Q: A valine on one helix of the target, the DUF2383 domain-containing protein from Zobellia, lies where aromatic side chains from a nanobody's CDR2 and CDR3 converge.

The target sequence: MERERSAWENALNELVAQTKACEHTYGTLIQSDRYPTWQTYFKKRHFEERDFDKILADEYHAVNENKVVPDIRTDTPIFEPLEKQLLEKNLSDREVIVLITANEEALVLQYQNLLAFDKLPKTTSALLQSQAEDLNSTIQSLRMDYNTKYRTGPTETQPRTL

The starting nanobody: QLQLQESGPGLVKPSETLSLTCTVSGGSVSSPFYAWGWIRQPPGKGLEWIGHIFQGWLPKYNPSLENRVTISVDTSKNQFSLKLSSVTAADTAVYYCARGSVYNIFDDNPKPDYRGQGTLVTVSS

This is the structural model for those sequences.
């Protein structure tokens, strides 16, 4: 008789699946000849996610009596649509920044939702916080690059006046 | 279940500012996957895209309207808004709030995946 998984255990399993999908997507983008100015970013994120998903999978295995994390695709994969758009369209640098940042923020949101569980083991919480902080730093850099390159002034919400 | 509800005055005087609010239920205006925007349909004409915004990014507007349009987000109320300044009778239309996917917002004529029921705004003295 298999025991029913808790909500946080299911959420952790989902996060592992998303980090594996992220690793795969950036691996695919490295092998593409598209977006050459992004190759350093793709490589950084590919190897970072490889390390992240290994750490999370080991943590899942440890807290779930050594059960193996399933290699499953989710009903709402974050990174499959990103891969499709980047490979099928010729996006500008501005569009690539927005699209990548949106996907990284969606991944951080899954970390944040998991961290909201009060029954989360302390070791699991510490790993998630560390990984989310690294991702937030990356997102902040992407948004800073966008603001530097594409914003024309201190207020984007100020209406044009005649 | 996602719901989009337009609100605002149904009658606006020429030269004034048309102001509408969309209240989002069953979703978040802060979502990284969705843009929030406005389309309109003048009487007897097709749908016209006005513009859209992701929270925290610069908005994108229909070039024919961009000098008069502002779209903004209020994350605390889970709402987004439209302001269209210096209106004329040509701005009389049914106005719809809409949601679009981040994966199609860079198309020339972005199409929503959800649309509100619409609200008629008449520009008249």
């Amino acid at each position: 008789m298999e025991r029913e998984r808790s909500a946080w255990e299911n959420a952790l399993n989902e996060l592992v699946a998303q980090t594996k999908a992220c690793e795969h997507t950036y691996g695919t983008l490295i092998q593409s000849d598209r977006y050459p100015t992004w190759q350093t970013y793709f490589k950084k994120r590919h190897f970072e996610e490889r390390d992240f998903d290994k750490i999370l999978a080991d943590e899942y295995h440890a807290v779930n009596e050594n059960k193996v994390v399933p290699d499953i695709r989710t009903d709402t994969p974050i990174f499959e649509p990103l891969e499709k758009q980047l490979l099928e369209k010729n996006l500008s640098d501005r569009e690539v920044i927005v699209l990548i940042t949106a996907n990284e923020e969606a991944l951080v949101l899954q970390y944040q939702n998991l961290l909201a569980f009060d029954k989360l083991p302390k070791t699991t919480s510490a790993l998630l916080q560390s990984q989310a902080e690294d991702l937030n730093s990356t997102i902040q850099s992407l948004r800073m690059d966008y603001n530097t390159k594409y914003r024309t002034g201190p207020t984007e919400t100020q209406p044009r006046t005649l | 279940q996602l719901q989009l509800q337009e609100s605002g005055p149904g009658l606006v005087k020429p030269s004034e500012t048309l102001s509408l609010t969309c209240t989002v239920s069953g979703g978040s205006v802060s979502s990284p996957f969705y843009a929030w925007g406005w389309i309109r349909q003048p009487p007897g004409k097709g749908l016209e895209w006005i513009g859209h915004i992701f929270q925290g990014w610069l908005p994108k507007y229909n070039p024919s309207l961009e000098n008069r349009v502002t779209i903004s987000v209020d994350t605390s109320k889970n709402q987004f808004s439209l302001k269209l300044s210096s209106v004329t009778a040509a701005d009389t239309a049914v106005y719809y709030c809409a949601r679009g996917s981040v994966y199609n917002i860079f198309d020339d004529n972005p199409k929503p995946d959800y649309r509100g029921q619409g609200t008629l705004v008449t520009v008249s003295s």

How do they meet?

A: That valine is target V98, and binder F54, W57 and F106 gather around it. Binder Y103 reaches target L99 and N103, while CDR1 rests near target A106. Numbering runs sequentially along each chain and follows no antibody scheme. All structures and binding effects here are predicted, not measured.

Q: What does F33->G do in the binder's CDR1?

A: Predicted affinity is about unchanged, and the parent sequence, meaning the best design so far, keeps F33. The phenylalanine rests against target A106, while the glycine variant cannot be placed reliably. The ring appears to add little overall.

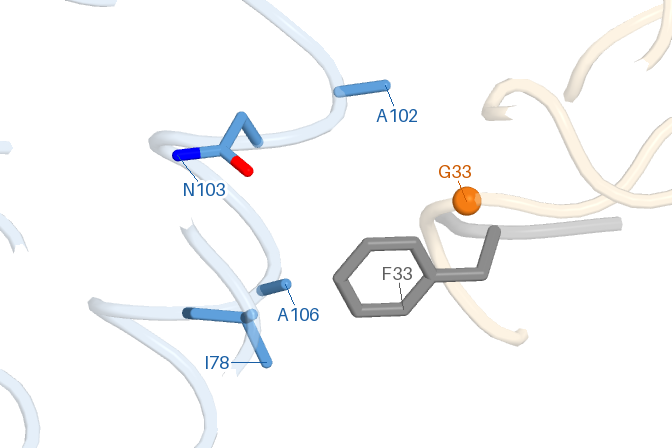
F33->G near target I78, A102, N103 and A106, with the old side chain gray, the new residue orange and target residues blue. Only one of the repeated predictions is pictured each time, with dashes for its possible hydrogen bonds; only those that persist from model to model count as bonds in the text.

Q: And Q55->L, in CDR2?

A: This variant outperforms the parent sequence in silico and replaces it. Glutamine only grazes target R143, and leucine makes no consistent contact, so the contacts do not explain the gain.

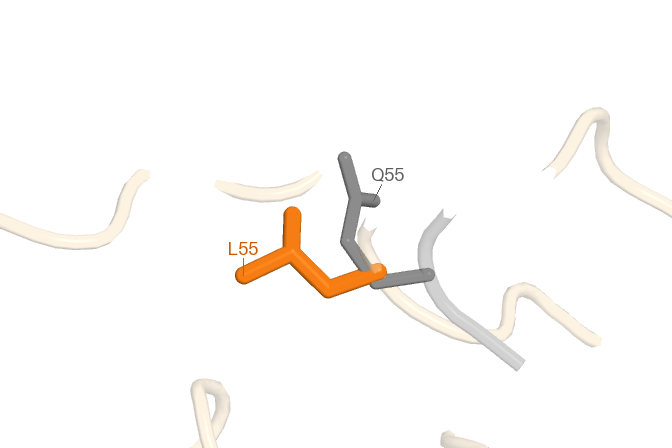
Q55->L, with no target residue near enough to draw.

Q: What about V102->W, in CDR3?

A: Predicted affinity decreases sharply, so V102 stays. The valine sits just within reach of target L99 and A102, and no dependable binding geometry emerges with tryptophan. The much larger ring system may not fit against this helix.

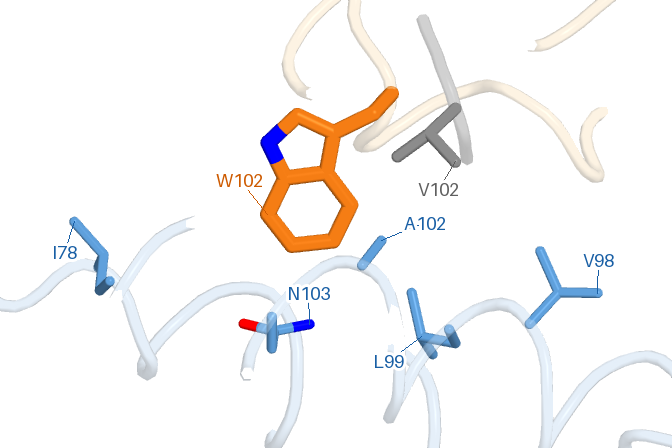
V102->W beside target I78, V98, L99, A102 and N103.

Q: How does the neighbouring Y103->F fare?

A: It is less likely to bind, by the model, and is set aside. Tyrosine nestles against target P81, L82, Q85 and L99, and hydrogen-bonds to target N103 and the L82 backbone. Phenylalanine keeps the ring but lacks the hydroxyl, so lost hydrogen bonding is a plausible cause, though the variant's placement is too uncertain to confirm it.

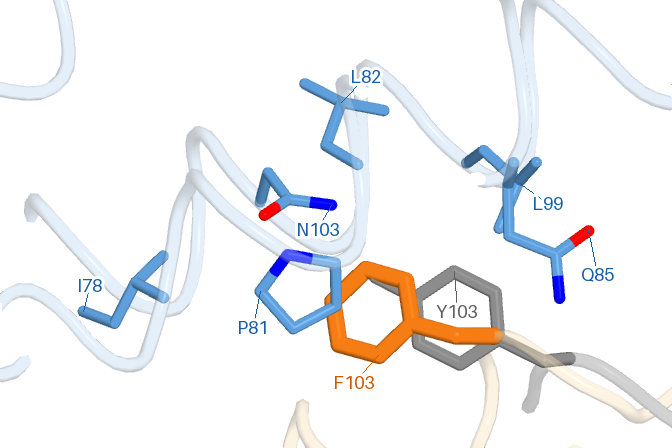
Y103->F among target I78, P81, L82, Q85, L99 and N103.

Q: Back in CDR2, what happens with L58->P?

A: Predicted affinity increases greatly, and P58 joins L55 in the parent sequence. Leucine brushes target P159, whereas proline brushes target Y146, and the binder settles into a different position. Such light contact hardly accounts for the gain. Proline restricts the backbone, so it may favor a loop shape that suits this surface.

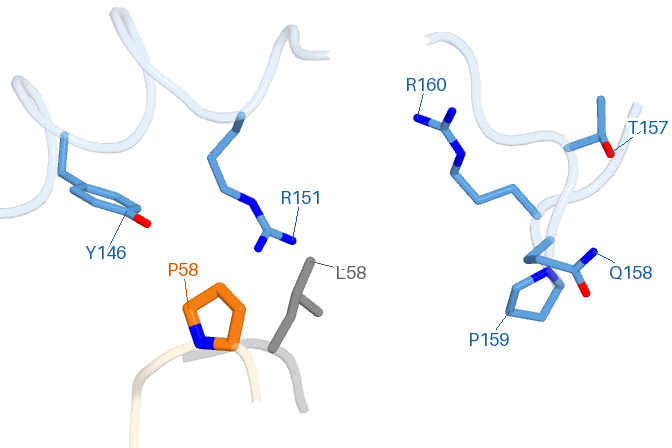
L58->P with target Y146, R151 and T157 through R160.

Q: What does F106->S do in CDR3?

A: It underperforms in silico, so F106 remains. Phenylalanine covers target E95, V98 and L99, while the small, polar serine only just reaches E95. The binder moves: its P32 trades target A106 for A102, its F33 meets target A102 and N103, and its F54 leaves A102. The new CDR1 contacts apparently cannot replace the lost hydrophobic packing.

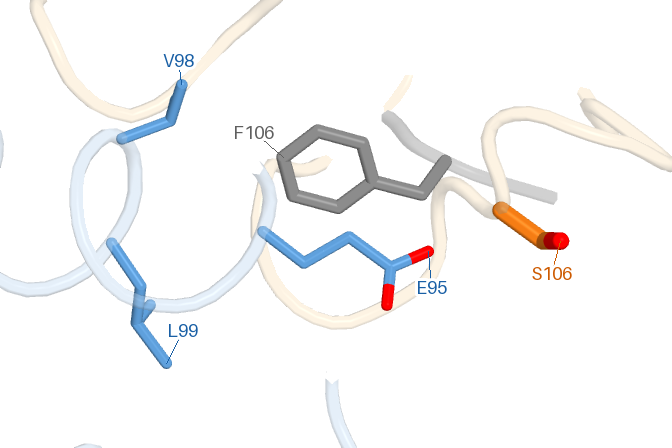
F106->S facing target E95, V98 and L99.

Q: And F106->V at the same position?

A: Predicted affinity decreases, and the mutation is dropped. Valine holds none of the ring's contacts steadily. As the binder shifts, its P32 and F33 gain target A102 and P32 also gains target E105, but binder F54 loses A102 and binder W57 loses target V98. Together with serine, this suggests that the position needs reach as well as hydrophobicity.

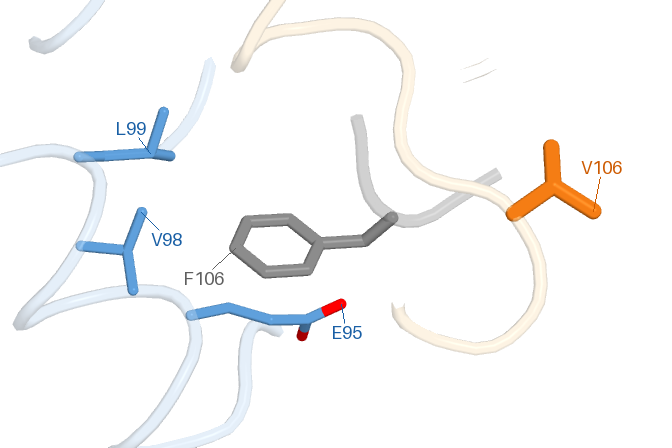
F106->V facing target E95, V98 and L99.

Q: How does V102->S compare with the parent sequence?

A: By the model, it is far less likely to bind, and valine stays. Both residues touch target L99 only lightly, but their neighbours change. Binder Y103 loses its packing against L99, leans on target N103 and forms a backbone hydrogen bond to target Q85, which binder N104 also bonds. Valine may help seat the tyrosine on L99, a role the added polar contacts do not seem to offset.

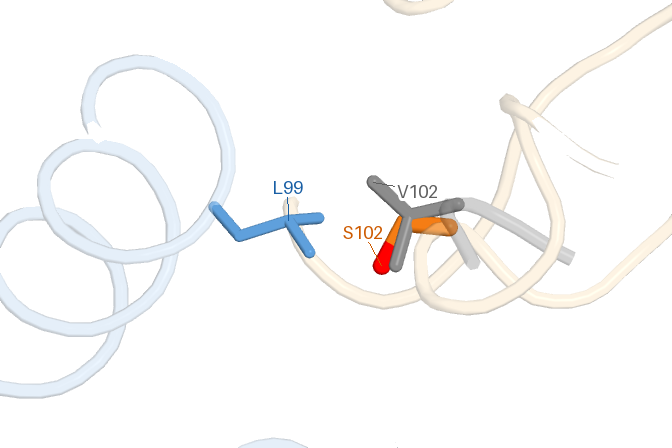
V102->S next to target L99.

Q: What comes of W57->E, in CDR2?

A: The variant underperforms by a wide margin in silico and is not kept. Tryptophan spans target V98, T101, R143 and Y146. Glutamate retains V98, forms a salt bridge with target R94, hydrogen-bonds to Y146 and bonds through its backbone to target T157. Elsewhere, binder D107 gains a salt bridge with target K89, while binder G56 loses its backbone bond to R143. Charge pairs exposed to water are probably a poor exchange for burying a broad ring.

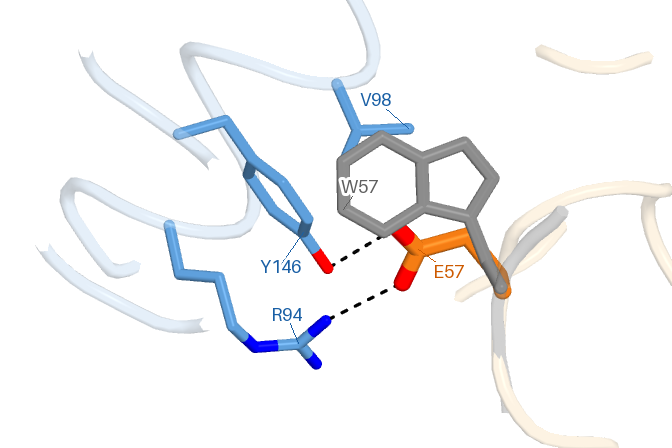
W57->E with target R94, V98 and Y146, the old binder overlaid on the new pose.

Q: What about I105->L, in CDR3?

A: Predicted affinity decreases, so I105 is retained. Either isomer merely skims target V98. Binder Y103 exchanges packing on target L99 for N103, and binder D107 pairs with target K89. The effect may be indirect, with the altered branching disturbing how CDR3 presents its tyrosine.

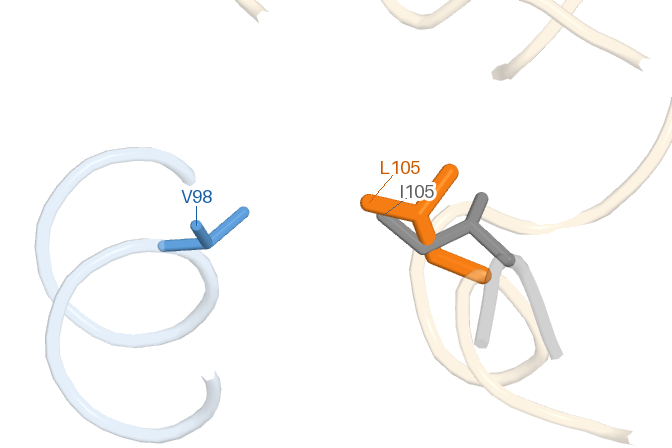
I105->L beside target V98.

Q: And V102->I?

A: This variant is much less likely to bind, by the model, leaving the parent sequence as it is. Isoleucine presses against target L99, which valine only grazes, so the contacts alone do not explain the loss. With tryptophan and serine also faring poorly, the position seems to have narrow requirements for both size and polarity.

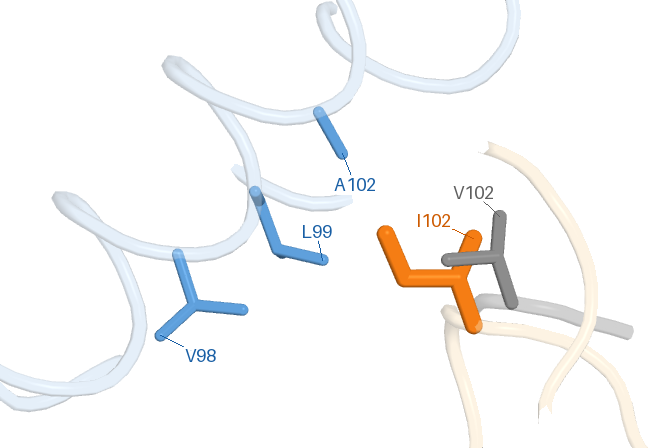
V102->I near target V98, L99 and A102.

Q: How does W57->T turn out?

A: Predicted affinity decreases steeply, and W57 stays. Threonine keeps target V98 but gives up T101, R143 and Y146. The binder repositions, and its G56 loses the backbone bond to target R143, as it does with glutamate. Both results suggest that tryptophan fills this site and also steadies the adjacent backbone.

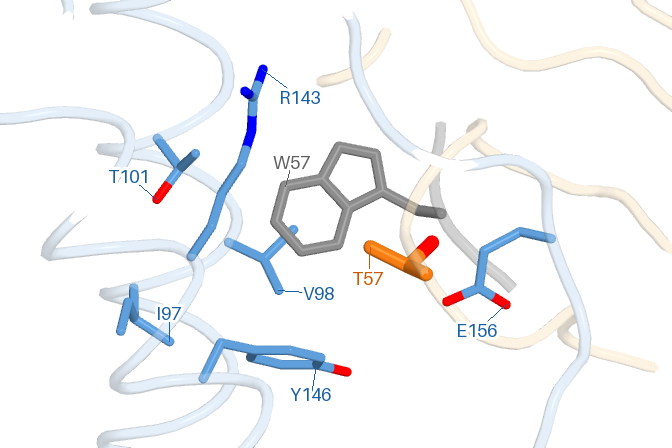
W57->T among target I97, V98, T101, R143, Y146 and E156.

Q: Returning to CDR1, what does F33->L do?

A: It outperforms the parent sequence in silico, and L33 is carried forward with L55 and P58. In the parent's current model, phenylalanine lies against target I78. Leucine instead settles on the helix at target A102, N103 and A106, and binder V102 now packs against target L99. Since glycine roughly matches phenylalanine in the starting background, the gain probably comes from leucine's fit to the helix more than from removing the ring.

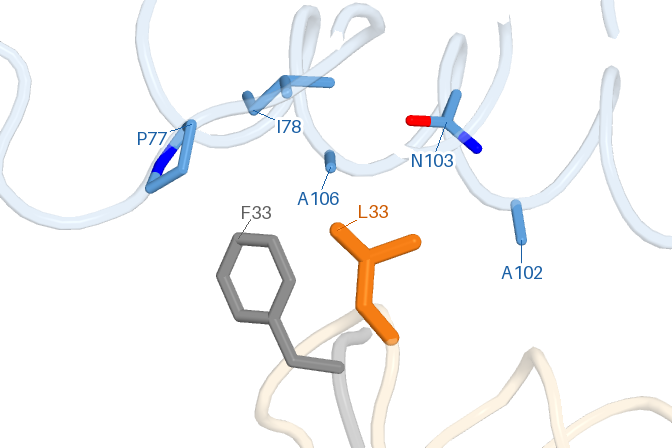
F33->L with target P77, I78, A102, N103 and A106.

Q: What is the effect of L55->K, in CDR2?

A: The model makes it less likely to bind, so leucine remains. In this parent sequence, the L55 backbone hydrogen-bonds to target R160. With lysine the binder shifts, that bond is absent, and only a faint contact with target R143 appears. A positive charge may be unwelcome near these arginines, although that would not explain leucine's advantage over glutamine.

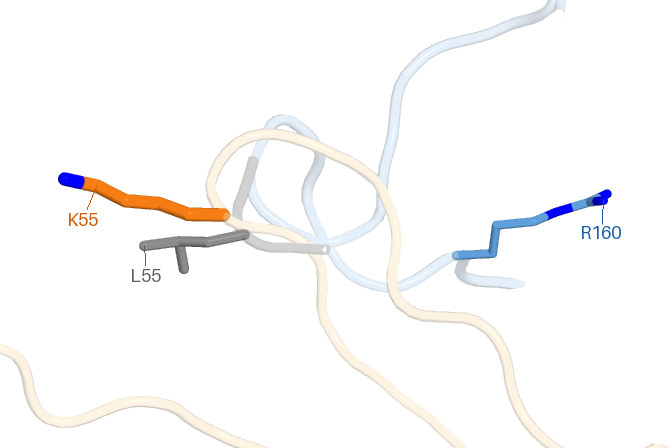
L55->K near target R160.

Q: And G56->Q, next to it?

A: Predicted affinity decreases, and glycine is kept. The G56 backbone hydrogen-bonds to target R143 and to the backbone of target Q158. Glutamine preserves the R143 bond and adds packing there, but loses the link to Q158. Glycine's small size and flexibility may be what let the two backbones meet.

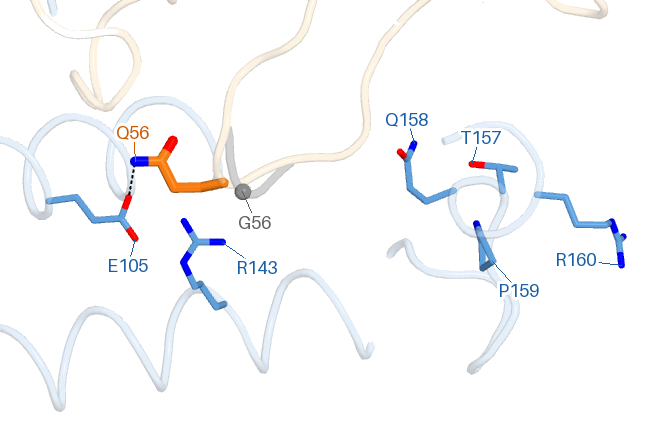
G56->Q with target E105, R143 and T157 through R160.

Q: What happens with S31->G, in CDR1?

A: It performs about the same in silico, and the parent sequence keeps serine. S31 has only a glancing contact with target R160, and glycine has no lasting one, so this side chain seems to contribute little.

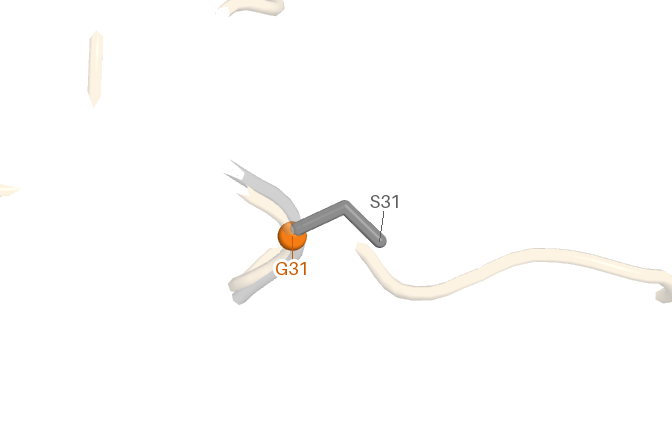
S31->G, with no target residue close enough to show.

Q: How about P59->I, in CDR2?

A: The variant is about as likely to bind, by the model, so P59 stays. Isoleucine rests against target T157, which proline scarcely reaches, but the closer contact brings no clear predicted benefit.

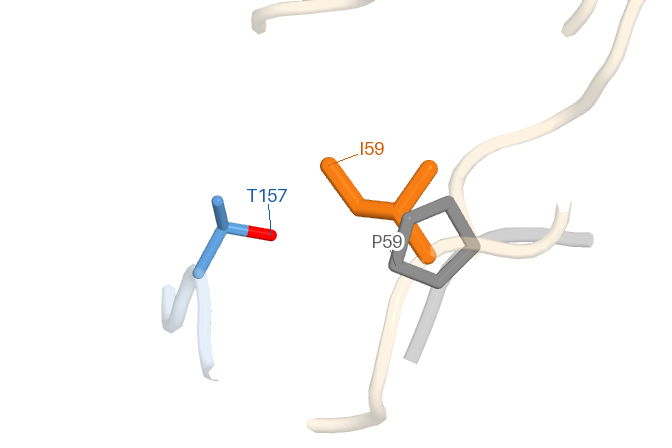
P59->I beside target T157.

Q: Which design ranks highest overall?

A: The one carrying F33->L + Q55->L + L58->P. It far outperforms the starting nanobody in silico, and its interface is modelled with confidence.

Its sequence: QLQLQESGPGLVKPSETLSLTCTVSGGSVSSPLYAWGWIRQPPGKGLEWIGHIFLGWPPKYNPSLENRVTISVDTSKNQFSLKLSSVTAADTAVYYCARGSVYNIFDDNPKPDYRGQGTLVTVSS

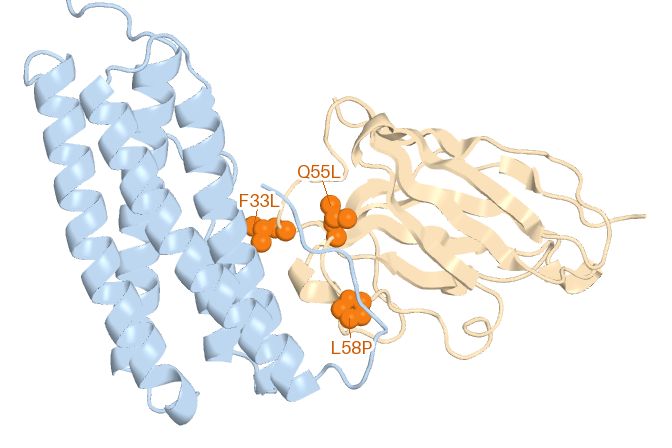
The whole final complex, with the target pale blue, the binder pale orange and side chains that differ from the start as orange spheres.

Q: What does this target want from a binder?

A: The predictions favor large aromatic side chains around target V98 and L99. Binder W57 bridges target V98 and T101 to R143 and Y146, and binder F106 covers target E95, V98 and L99. Binder Y103 combines ring packing with hydrogen bonds to target L82 and N103. Nearby, exact aliphatic shape appears to matter, with valine preferred at binder position 102, isoleucine at 105 and leucine at 33.

In CDR2, they favor proline at 58, leucine at 55 and glycine at 56, in a loop whose backbone bonds to target R143, T157, Q158 and R160. Binder positions 31 and 59 tolerate the mutations tried.

The predictions argue against shrinking binder W57 or F106, removing the Y103 hydroxyl, making position 102 larger or polar, and placing lysine at 55 or glutamine at 56. In these variants, extra salt bridges and hydrogen bonds do not restore predicted affinity once the central hydrophobic packing is lost.